# Binder mutations at the strand-edge site of an N-acetyltransferase

The most distinctive residue of this site is a phenylalanine in a surface strand of the target, flanked by a tyrosine and an isoleucine. The target is [Ribosomal protein uS5]-alanine N-acetyltransferase, the enzyme that acetylates the N-terminal alanine of ribosomal protein uS5. The binder is a 64-residue minibinder. Every structure and outcome below was computed, not measured, so experiments could disagree.

Target sequence: MFGYRIREPECYFITERLIIRLACETDANRLVNYYCRNENFLKPWEPIRDSSYYQLSAWSKRLHIMAEMHRRKSAFHFLLLDKCETEVIGVINFSNVIRGAFQACYLGYSMCEIWQGKGLMYEALIPTIHFMQYQQQMHRIMANYMPHNHRSGNLLKRIGFKPEGYAKAYLQINGEWRDHILMSLITKSNQE

Starting binder sequence: MKKKFTIEEAKEVLLKKGYILYIQKDKDGNEKLGLFYKKDKDGKYKFVDDEEEIQKIALELEEE

This is the structural model for those sequences.
């Protein structure tokens, strides 16, 4: 039994409009509300989520697993929060963090429909990508998008991702196998 | 003599100017502060994690 220990080192970012921090077990209500509220908006752009994404009790369990991943540094699940930390505006996930000869991870993100087009995801990706590049020492970050998802493609290009290829039938999105443009961001050496 | 900001005063000025703060807390609650801001005309962000340099930047932003 162990509950009074200060959590492992936390990282978070404060911007003009956002608080950006790792999801933790107290975020279950915030996350279930995010996915429930945005289900229809996100559906065309994401794999079909199982019903657990819309159930509060399932989120408590999922967040426990996610917190373990953060502690082991095998994934990082950031929340974009309003300044009062009451509402999730968006999420940024770095997954499949594999160290050693690979030293790379994957980036995925989503945002509330009502907050689209305001530059908030760019604002949040700058510091979180820097954290992954220099605090977590990722040599390479991969992000892939469907060709018709121009907003995502433009955002990734603006950040500095470069195309590396094209994957046919890469992911099943909303029940259909979709092609993706494969993008990567290579960390400059510490001479920068 | 030139004014010197406390770290809390610097954070306040930087946030009001729309800069991005990075905060890392250790197990004892001690803070390590970083700053992201645009420095050059290419629009690239620079990261600074030296507390004295961050305080200097905040003071310069308040002065003409």
């Amino acid at each position: 039994m162990f509950g009074y220990r200060i959590r492992e080192p936390e990282c978070y970012f404060i911007t003009e409009r956002l608080i950006i921090r790792l999801a933790c077990e107290t975020d279950a209500n915030r996350l279930v509300n995010y996915y429930c509220r945005n289900e229809n908006f996100l559906k065309p752009w994401e794999p079909i989520r199982d019903s657990s994404y819309y159930q509060l009790s399932a989120w408590s369990k999922r967040l426990h697993i996610m917190a373990e991943m953060h502690r082991r540094k095998s994934a990082f699940h950031f929340l974009l929060l309003d300044k009062c930390e009451t509402e999730v505006i968006g999420v940024i996930n770095f997954s499949n963090v594999i160290r050693g000869a690979f030293q790379a991870c994957y980036l995925g993100y989503s945002m509330c429909e009502i907050w689209q087009g305001k530059g908030l995801m760019y604002e949040a990706l700058i510091p979180t990508i820097h954290f992954m590049q220099y605090q977590q020492q990722m040599h390479r970050i991969m992000a892939n998008y469907m060709p018709h998802n121009h907003r995502s493609g433009n955002l990734l290009k603006r950040i500095g991702f470069k195309p590396e290829g094209y994957a046919k039938a890469y992911l099943q999105i909303n029940g259909e196998w979709r092609d993706h443009i494969l993008m990567s961001l290579i960390t400059k050496s510490n001479q920068e | 003599m030139k004014k010197k900001f406390t770290i809390e005063e610097a954070k306040e000025v930087l946030l009001k100017k729309g800069y991005i703060l990075y905060i890392q807390k250790d197990k004892d609650g001690n803070e390590k502060l970083g700053l992201f801001y645009k420095k050059d005309k290419d629009g690239k962000y620079k990261f600074v994690d030296d507390e004295e340099e961050i305080q200097k930047i905040a003071l310069e932003l308040e002065e003409e």

The phenylalanine is the target's Phe13, between Tyr12 and Ile14. In the starting model, the binder's first strand ran alongside this segment, with backbone hydrogen bonds from Leu21 to Ile14, Ile23 to Tyr12 and Lys25 to Glu10. Binder Tyr22 and Phe36 covered Phe13, and Phe36 also reached the target's helical Pro127 and His130. Binder Leu15, Ile20, Tyr45 and Phe47 filled in the edges. Each candidate below was compared with the parent, the best design up to that point.

## 1. Lys25Leu and Phe36Asp

Two first-round mutations were combined. Lys25 made a backbone hydrogen bond to target Glu10, while Phe36 packed against Phe13, Pro127 and His130. The candidate ranked far lower, and the parent was kept. The model gave no dependable placement for either new residue. A likely reason is that aspartate put a negative charge where a greasy aromatic ring had been, though Lys25Leu may have contributed.

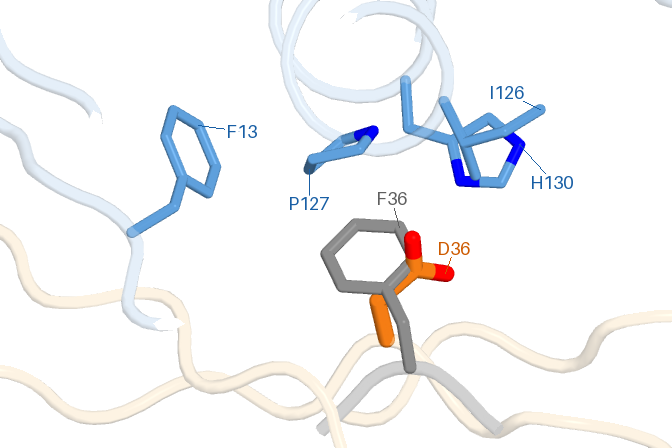
Phe36Asp near target Phe13, Ile126, Pro127 and His130, with the old side chain in gray, the new one in orange and target residues in blue. Dashes in these pictures mark polar contacts in a single prediction; the text follows the consensus of the predictions, so the two can differ.

## 2. Ile20Pro

This candidate carried one mutation, in the first strand, where Ile20 packed against target Thr15 and Pro127. Proline was expected to hurt binding badly, and the parent stood. No reliable bound arrangement emerged. Proline lacks the backbone NH of other residues and is rigid, so it probably disturbed the strand itself.

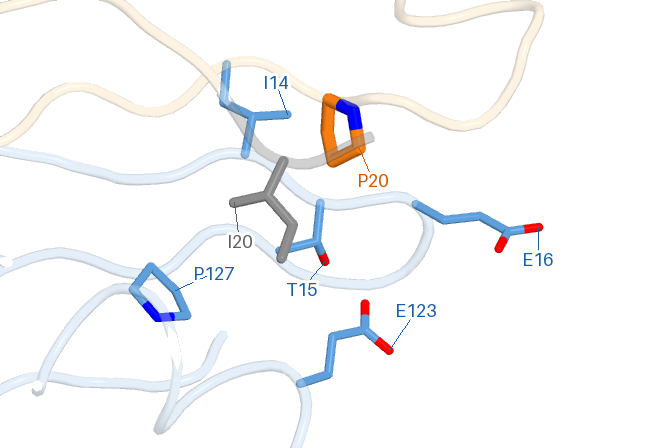
Ile20Pro, laid onto the earlier design's pose, near target Ile14, Thr15, Glu16, Glu123 and Pro127.

## 3. Tyr22Ile, Asp26Glu and Glu31Gln

Tyr22 packed on target Cys11 and Phe13. Asp26 lay at the margin near Ile6 and Pro9, and Glu31 made only slight contact with Tyr12. With all three mutations, the modelled interaction became much weaker, so none was carried forward. The new contacts could not be placed with any assurance. Isoleucine is shorter than tyrosine and may have reached Cys11 and Phe13 less well, but the three effects cannot be separated.

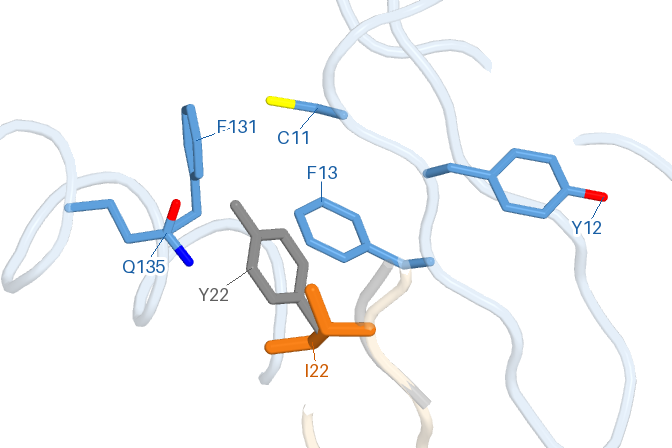
Tyr22Ile near target Cys11, Tyr12, Phe13, Phe131 and Gln135.

## 4. Leu21Lys, Gln24Asn and Glu31Val

Leu21 held a backbone hydrogen bond to target Ile14. Gln24 brushed Pro9, Glu10 and Cys11, and Glu31 again touched Tyr12 only lightly. Predicted affinity was far lower for the triple mutant, and the parent remained. Its bound pose was too uncertain to read contacts from. Lysine's charge may have suited the surroundings of Ile14 poorly, although either partner mutation could also have done harm.

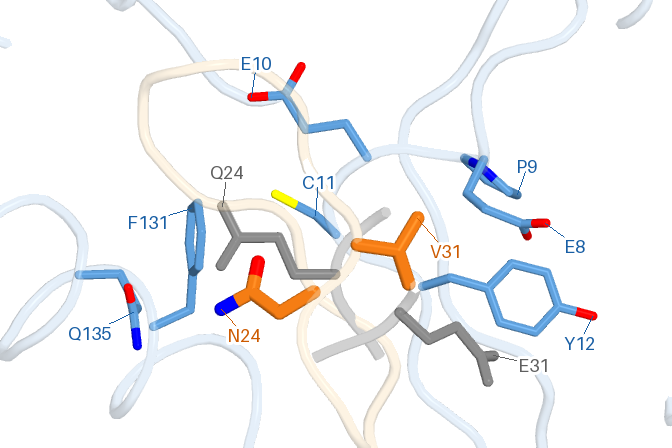
Gln24Asn and Glu31Val near target Glu8, Pro9, Glu10, Cys11, Tyr12, Phe131 and Gln135.

## 5. Leu15Phe, Ile23Leu and Phe47Asn

Leu15, in the binder's first helix, packed on target Ile14. Ile23 packed on Tyr12 and Ile14 and made a backbone hydrogen bond to Tyr12, and Phe47 sat against His130. Together the mutations were expected to hurt severely, and all were dropped. The prediction left the new side chains without trustworthy positions. Asparagine is polar and smaller than phenylalanine, so greasy cover over His130 was probably lost, but the blame is shared.

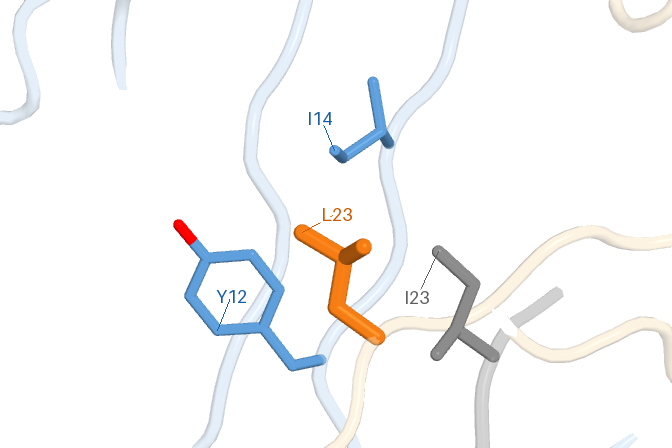
Ile23Leu near target Tyr12 and Ile14.

## 6. Leu15Phe and Phe36Val

Leu15Phe returned, now beside a mutation of Phe36, the residue packed on target Phe13, Pro127 and His130. This pair ranked lower than the parent, clearly but not drastically, and was not kept. Again the model did not commit to a bound pose. Valine is much smaller than phenylalanine and probably covered less of Phe13 and its neighbors. Leu15Phe cannot be judged separately.

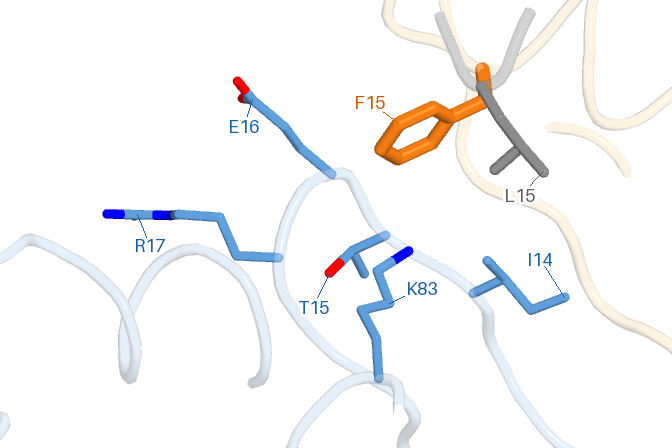
Leu15Phe near target Ile14, Thr15, Glu16, Arg17 and Lys83.

## 7. Lys27Val

Lys27 sat in a loop and only grazed target Ile6. Replacing it with valine left predicted affinity essentially unchanged, and the parent was retained. Val27 grazed Arg7 instead, and binder Tyr22 gained a contact with target Gln135. The position is peripheral, which probably explains why losing a charge mattered so little.

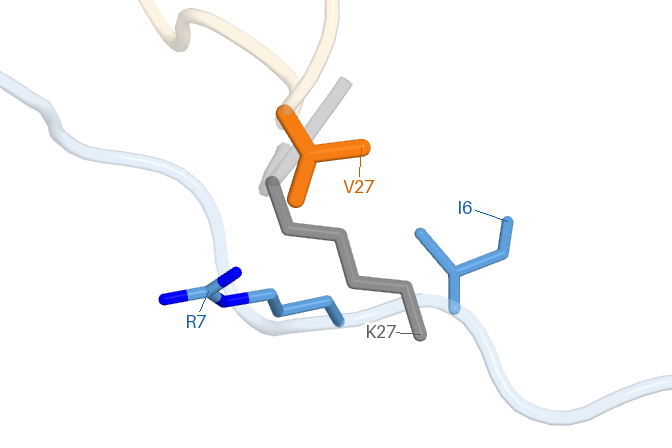
Lys27Val near target Ile6 and Arg7.

## 8. Ile23Ala and Glu31Met

Ile23 packed on target Tyr12 and Ile14 beside its backbone hydrogen bond to Tyr12, and Glu31 lay near Tyr12. The double mutant's modelled interaction was far weaker, so the parent stayed. No firm contacts could be assigned to it. Alanine gives up most of isoleucine's greasy surface, a plausible cause, though Glu31Met was never isolated from it.

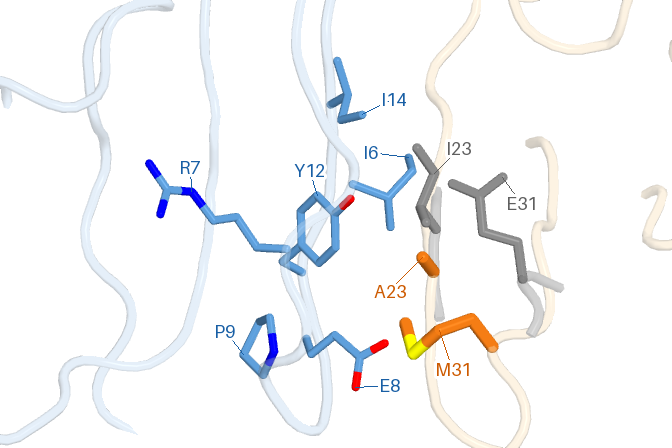
Ile23Ala and Glu31Met near target Ile6, Arg7, Glu8, Pro9, Tyr12 and Ile14.

## 9. Tyr22Ile, Gln24Ala and Lys25Phe

Three nearby strand positions changed at once: Tyr22 over target Cys11 and Phe13, Gln24 near Pro9, Glu10 and Cys11, and Lys25 with its backbone hydrogen bond to Glu10. This candidate ranked far below the parent and was discarded. The predicted complex was too unsettled to show what replaced the old contacts. Lys25Phe removed a positive charge close to negative Glu10, which may have contributed, but no single mutation can be held responsible.

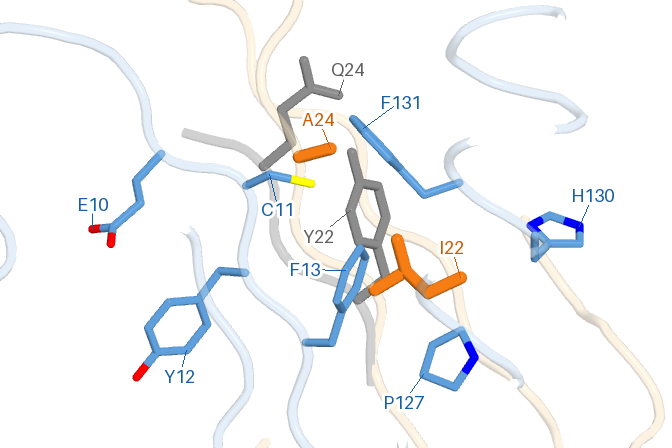
Tyr22Ile and Gln24Ala near target Glu10, Cys11, Tyr12, Phe13, Pro127, His130 and Phe131.

## 10. Gln24Ser

Here Gln24, lightly touching target Pro9, Glu10 and Cys11, was mutated alone. Serine was expected to help, and this candidate became the new parent. Ser24 still brushed Glu10 and Cys11 but no longer Pro9. The contacts do not explain the gain; a shorter side chain that stays polar may simply fit better here.

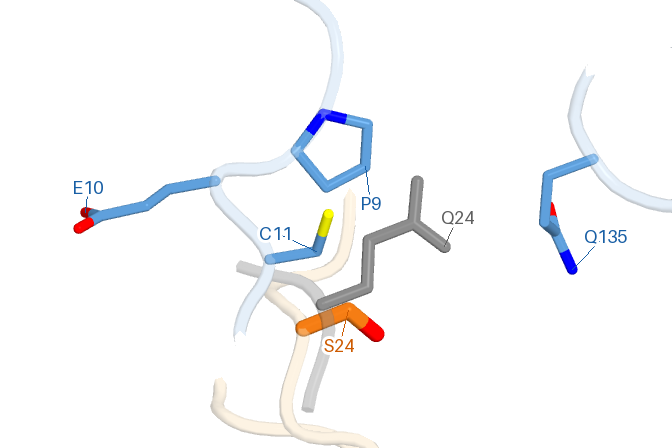
Gln24Ser near target Pro9, Glu10, Cys11 and Gln135.

## 11. Asp49Glu

Asp49 sat in a loop with no steady contact to the target. Predicted affinity barely moved with glutamate, so the Ser24 parent was kept. Glu49 also lacked a steady partner. With the charge preserved and nothing nearby to meet, little change would be expected.

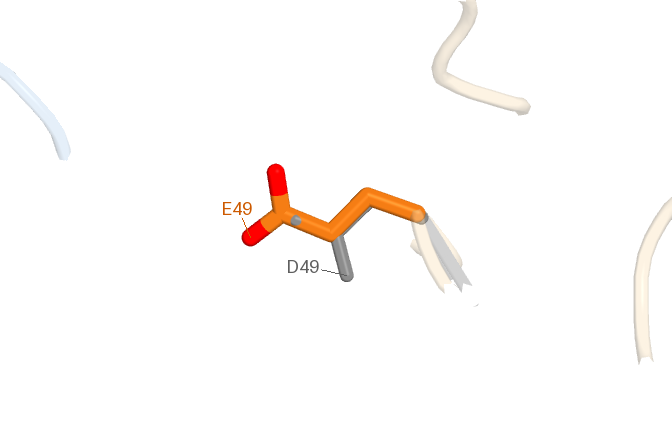
Asp49Glu, with no target residue close enough to be drawn.

## 12. Ile23Phe and Ser24Trp

Ile23 packed on target Tyr12 and Ile14, and the newly adopted Ser24 lay near Glu10 and Cys11. Larger aromatic residues at both positions ranked lower, and the parent was unchanged. Phe23 kept the same packing and backbone hydrogen bond, and Trp24 grazed the same two residues. The listed contacts therefore do not account for the loss. Added bulk without new partners is one possible cause, shared between the two.

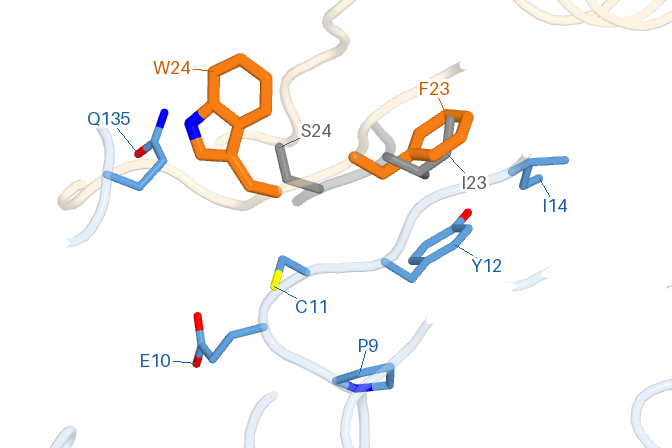
Ile23Phe and Ser24Trp near target Pro9, Glu10, Cys11, Tyr12, Ile14 and Gln135.

## 13. Tyr22Met and Ile23Val

Tyr22 covered target Cys11 and Phe13, while its neighbor Ile23 packed on Tyr12 and Ile14. The modelled interaction grew stronger with methionine and valine, and both joined Ser24 in the new parent. Each new residue kept its predecessor's contacts. Around them, binder Leu15 gained Thr15, Ile20 gained Glu123 and Ser24 packed on Cys11. Two less bulky side chains may have let the strand settle more closely, but the credit belongs to the pair.

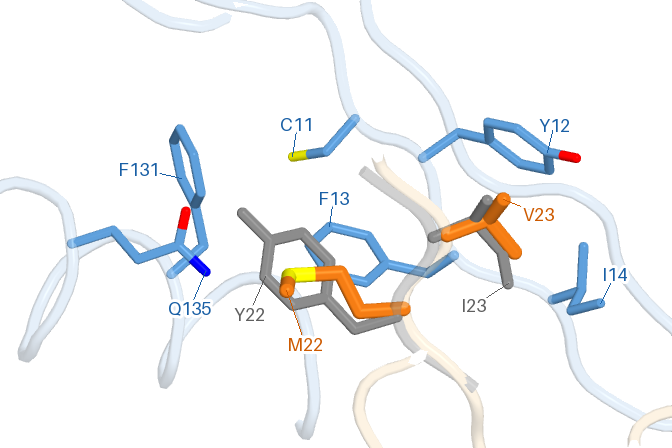
Ile23Val and Tyr22Met near target Cys11, Tyr12, Phe13, Ile14, Phe131 and Gln135.

## 14. Lys3Glu and Phe47Leu

Lys3 had no steady target contact, whereas Phe47 packed on His130. The two mutations together left the ranking about level, and neither was adopted. Glu3 remained without a partner, and Leu47 still packed on His130. Leucine is also greasy, which probably preserved enough of that contact.

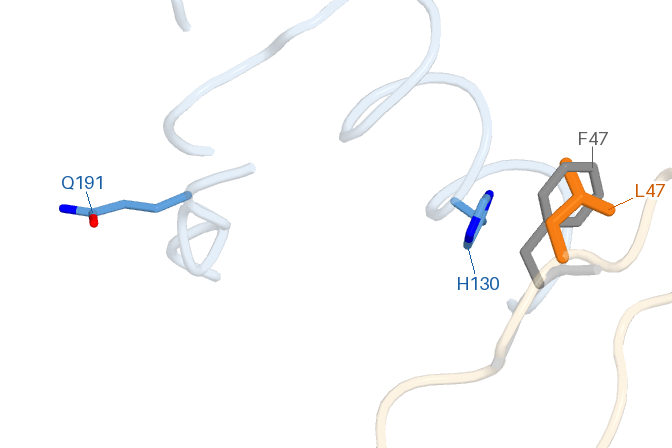
Phe47Leu near target His130 and Gln191.

## 15. Lys3Glu, Tyr19Leu and Lys44Glu

Lys3 again lacked a steady contact. Tyr19 lightly touched target Ile14 and Thr15, and Lys44 lay near the target's Lys188. This triple mutant was expected to help, and all three mutations entered the parent. Leu19 grazed Ile14, Thr15 and Glu16, while Glu3 and Glu44 had no steady partner. Lys44Glu removed a positive charge facing another, a reasonable explanation, but the gain cannot be divided among the three.

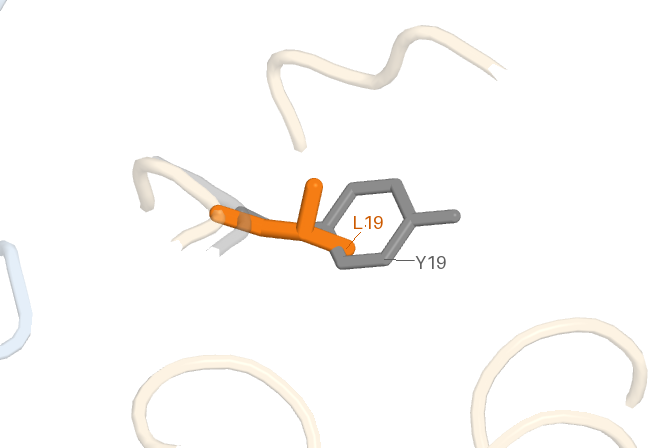
Tyr19Leu, with no target residue close enough to be drawn.

## 16. Asn30Lys, Tyr45Leu and Phe47Leu

Asn30 made no steady contact, Tyr45 packed on target Tyr122 and Ile126, and Phe47 packed on His130. Predicted affinity was lower with all three changed, and the parent survived. Leu47 still packed on His130, Leu45 made a backbone hydrogen bond to His130, and Glu44 hydrogen-bonded to Tyr134. However, Tyr45's packing was gone, as were contacts from Ile20 to Glu123 and from Phe36 to Ile126. Loss of the aromatic ring at position 45 is a likely but unisolated cause.

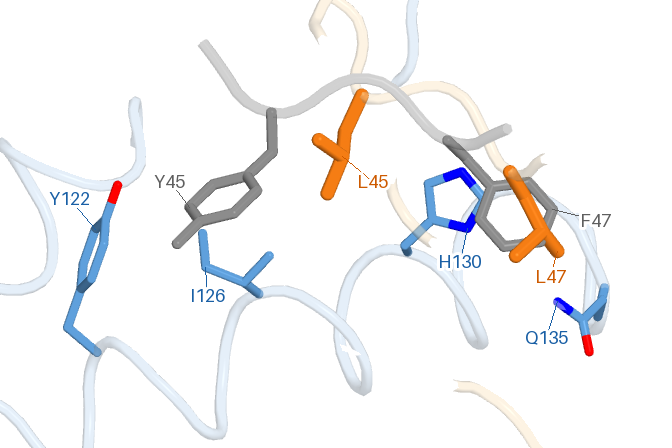
Tyr45Leu and Phe47Leu near target Tyr122, Ile126, His130 and Gln135.

## 17. Leu21Ala, Met22Tyr and Val23Ile

Leu21 now packed on target Ile14 as well as hydrogen-bonding to it through the backbone. Met22 covered Cys11 and Phe13, and Val23 packed on Tyr12 and Ile14. This candidate was expected to hurt binding greatly, and it was rejected. Tyr22 added Phe131 and Gln135, and the backbone hydrogen bonds persisted. Yet Ala21 and Ile23 no longer packed on Ile14, and Leu15, Ile20 and Phe36 each lost a contact. Alanine's small size probably contributed, though the mutations were not separated.

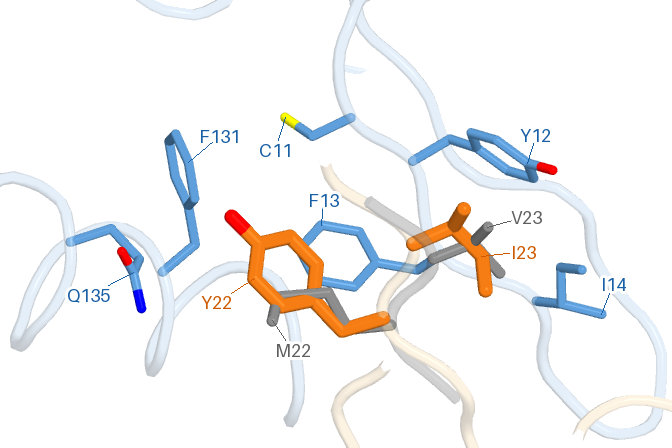
Met22Tyr and Val23Ile near target Cys11, Tyr12, Phe13, Ile14, Phe131 and Gln135.

## The final design

The best design was the parent from candidate 15, carrying Lys3Glu, Tyr19Leu, Tyr22Met, Ile23Val, Gln24Ser and Lys44Glu. It ranked far higher than the starting design, with a confidently modelled interface.

Final binder sequence: MKEKFTIEEAKEVLLKKGLILMVSKDKDGNEKLGLFYKKDKDGEYKFVDDEEEIQKIALELEEE

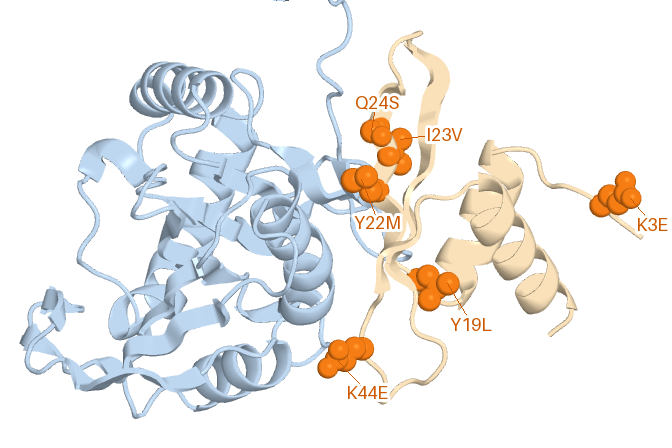
The whole final complex, with the target in pale blue, the binder in pale orange and the side chains that differ from the start as orange spheres.

## What this target wants from a binder

The predictions favor a binder strand paired with target residues 10 to 14, with greasy side chains on either side of it. Position 20 should avoid proline, the clearest warning because it was tested alone. Position 21 appears to need a sizeable greasy residue such as leucine; lysine and alanine both appeared in much weaker combinations.

At positions 22 and 23, methionine and valine were favored as a pair over Phe13, Tyr12 and Ile14. Position 24 favored small, polar serine, tested alone, while tryptophan there fell in a weaker pair. Position 36 seems to call for a large aromatic residue against Phe13, Pro127 and His130, since aspartate and valine both accompanied losses. Tyrosine looks worth keeping at 45, and 47 seems to tolerate leucine as well as phenylalanine.

Charge deserves attention at the edges. Avoiding a positive residue near Lys188 is sensible, though its benefit was not isolated. Binder Lys38 still lies close to the target's Arg158, a like-charge pairing that no candidate tested. Positions 27 and 49, at the margin or beyond it, offered little to gain in the changes tried.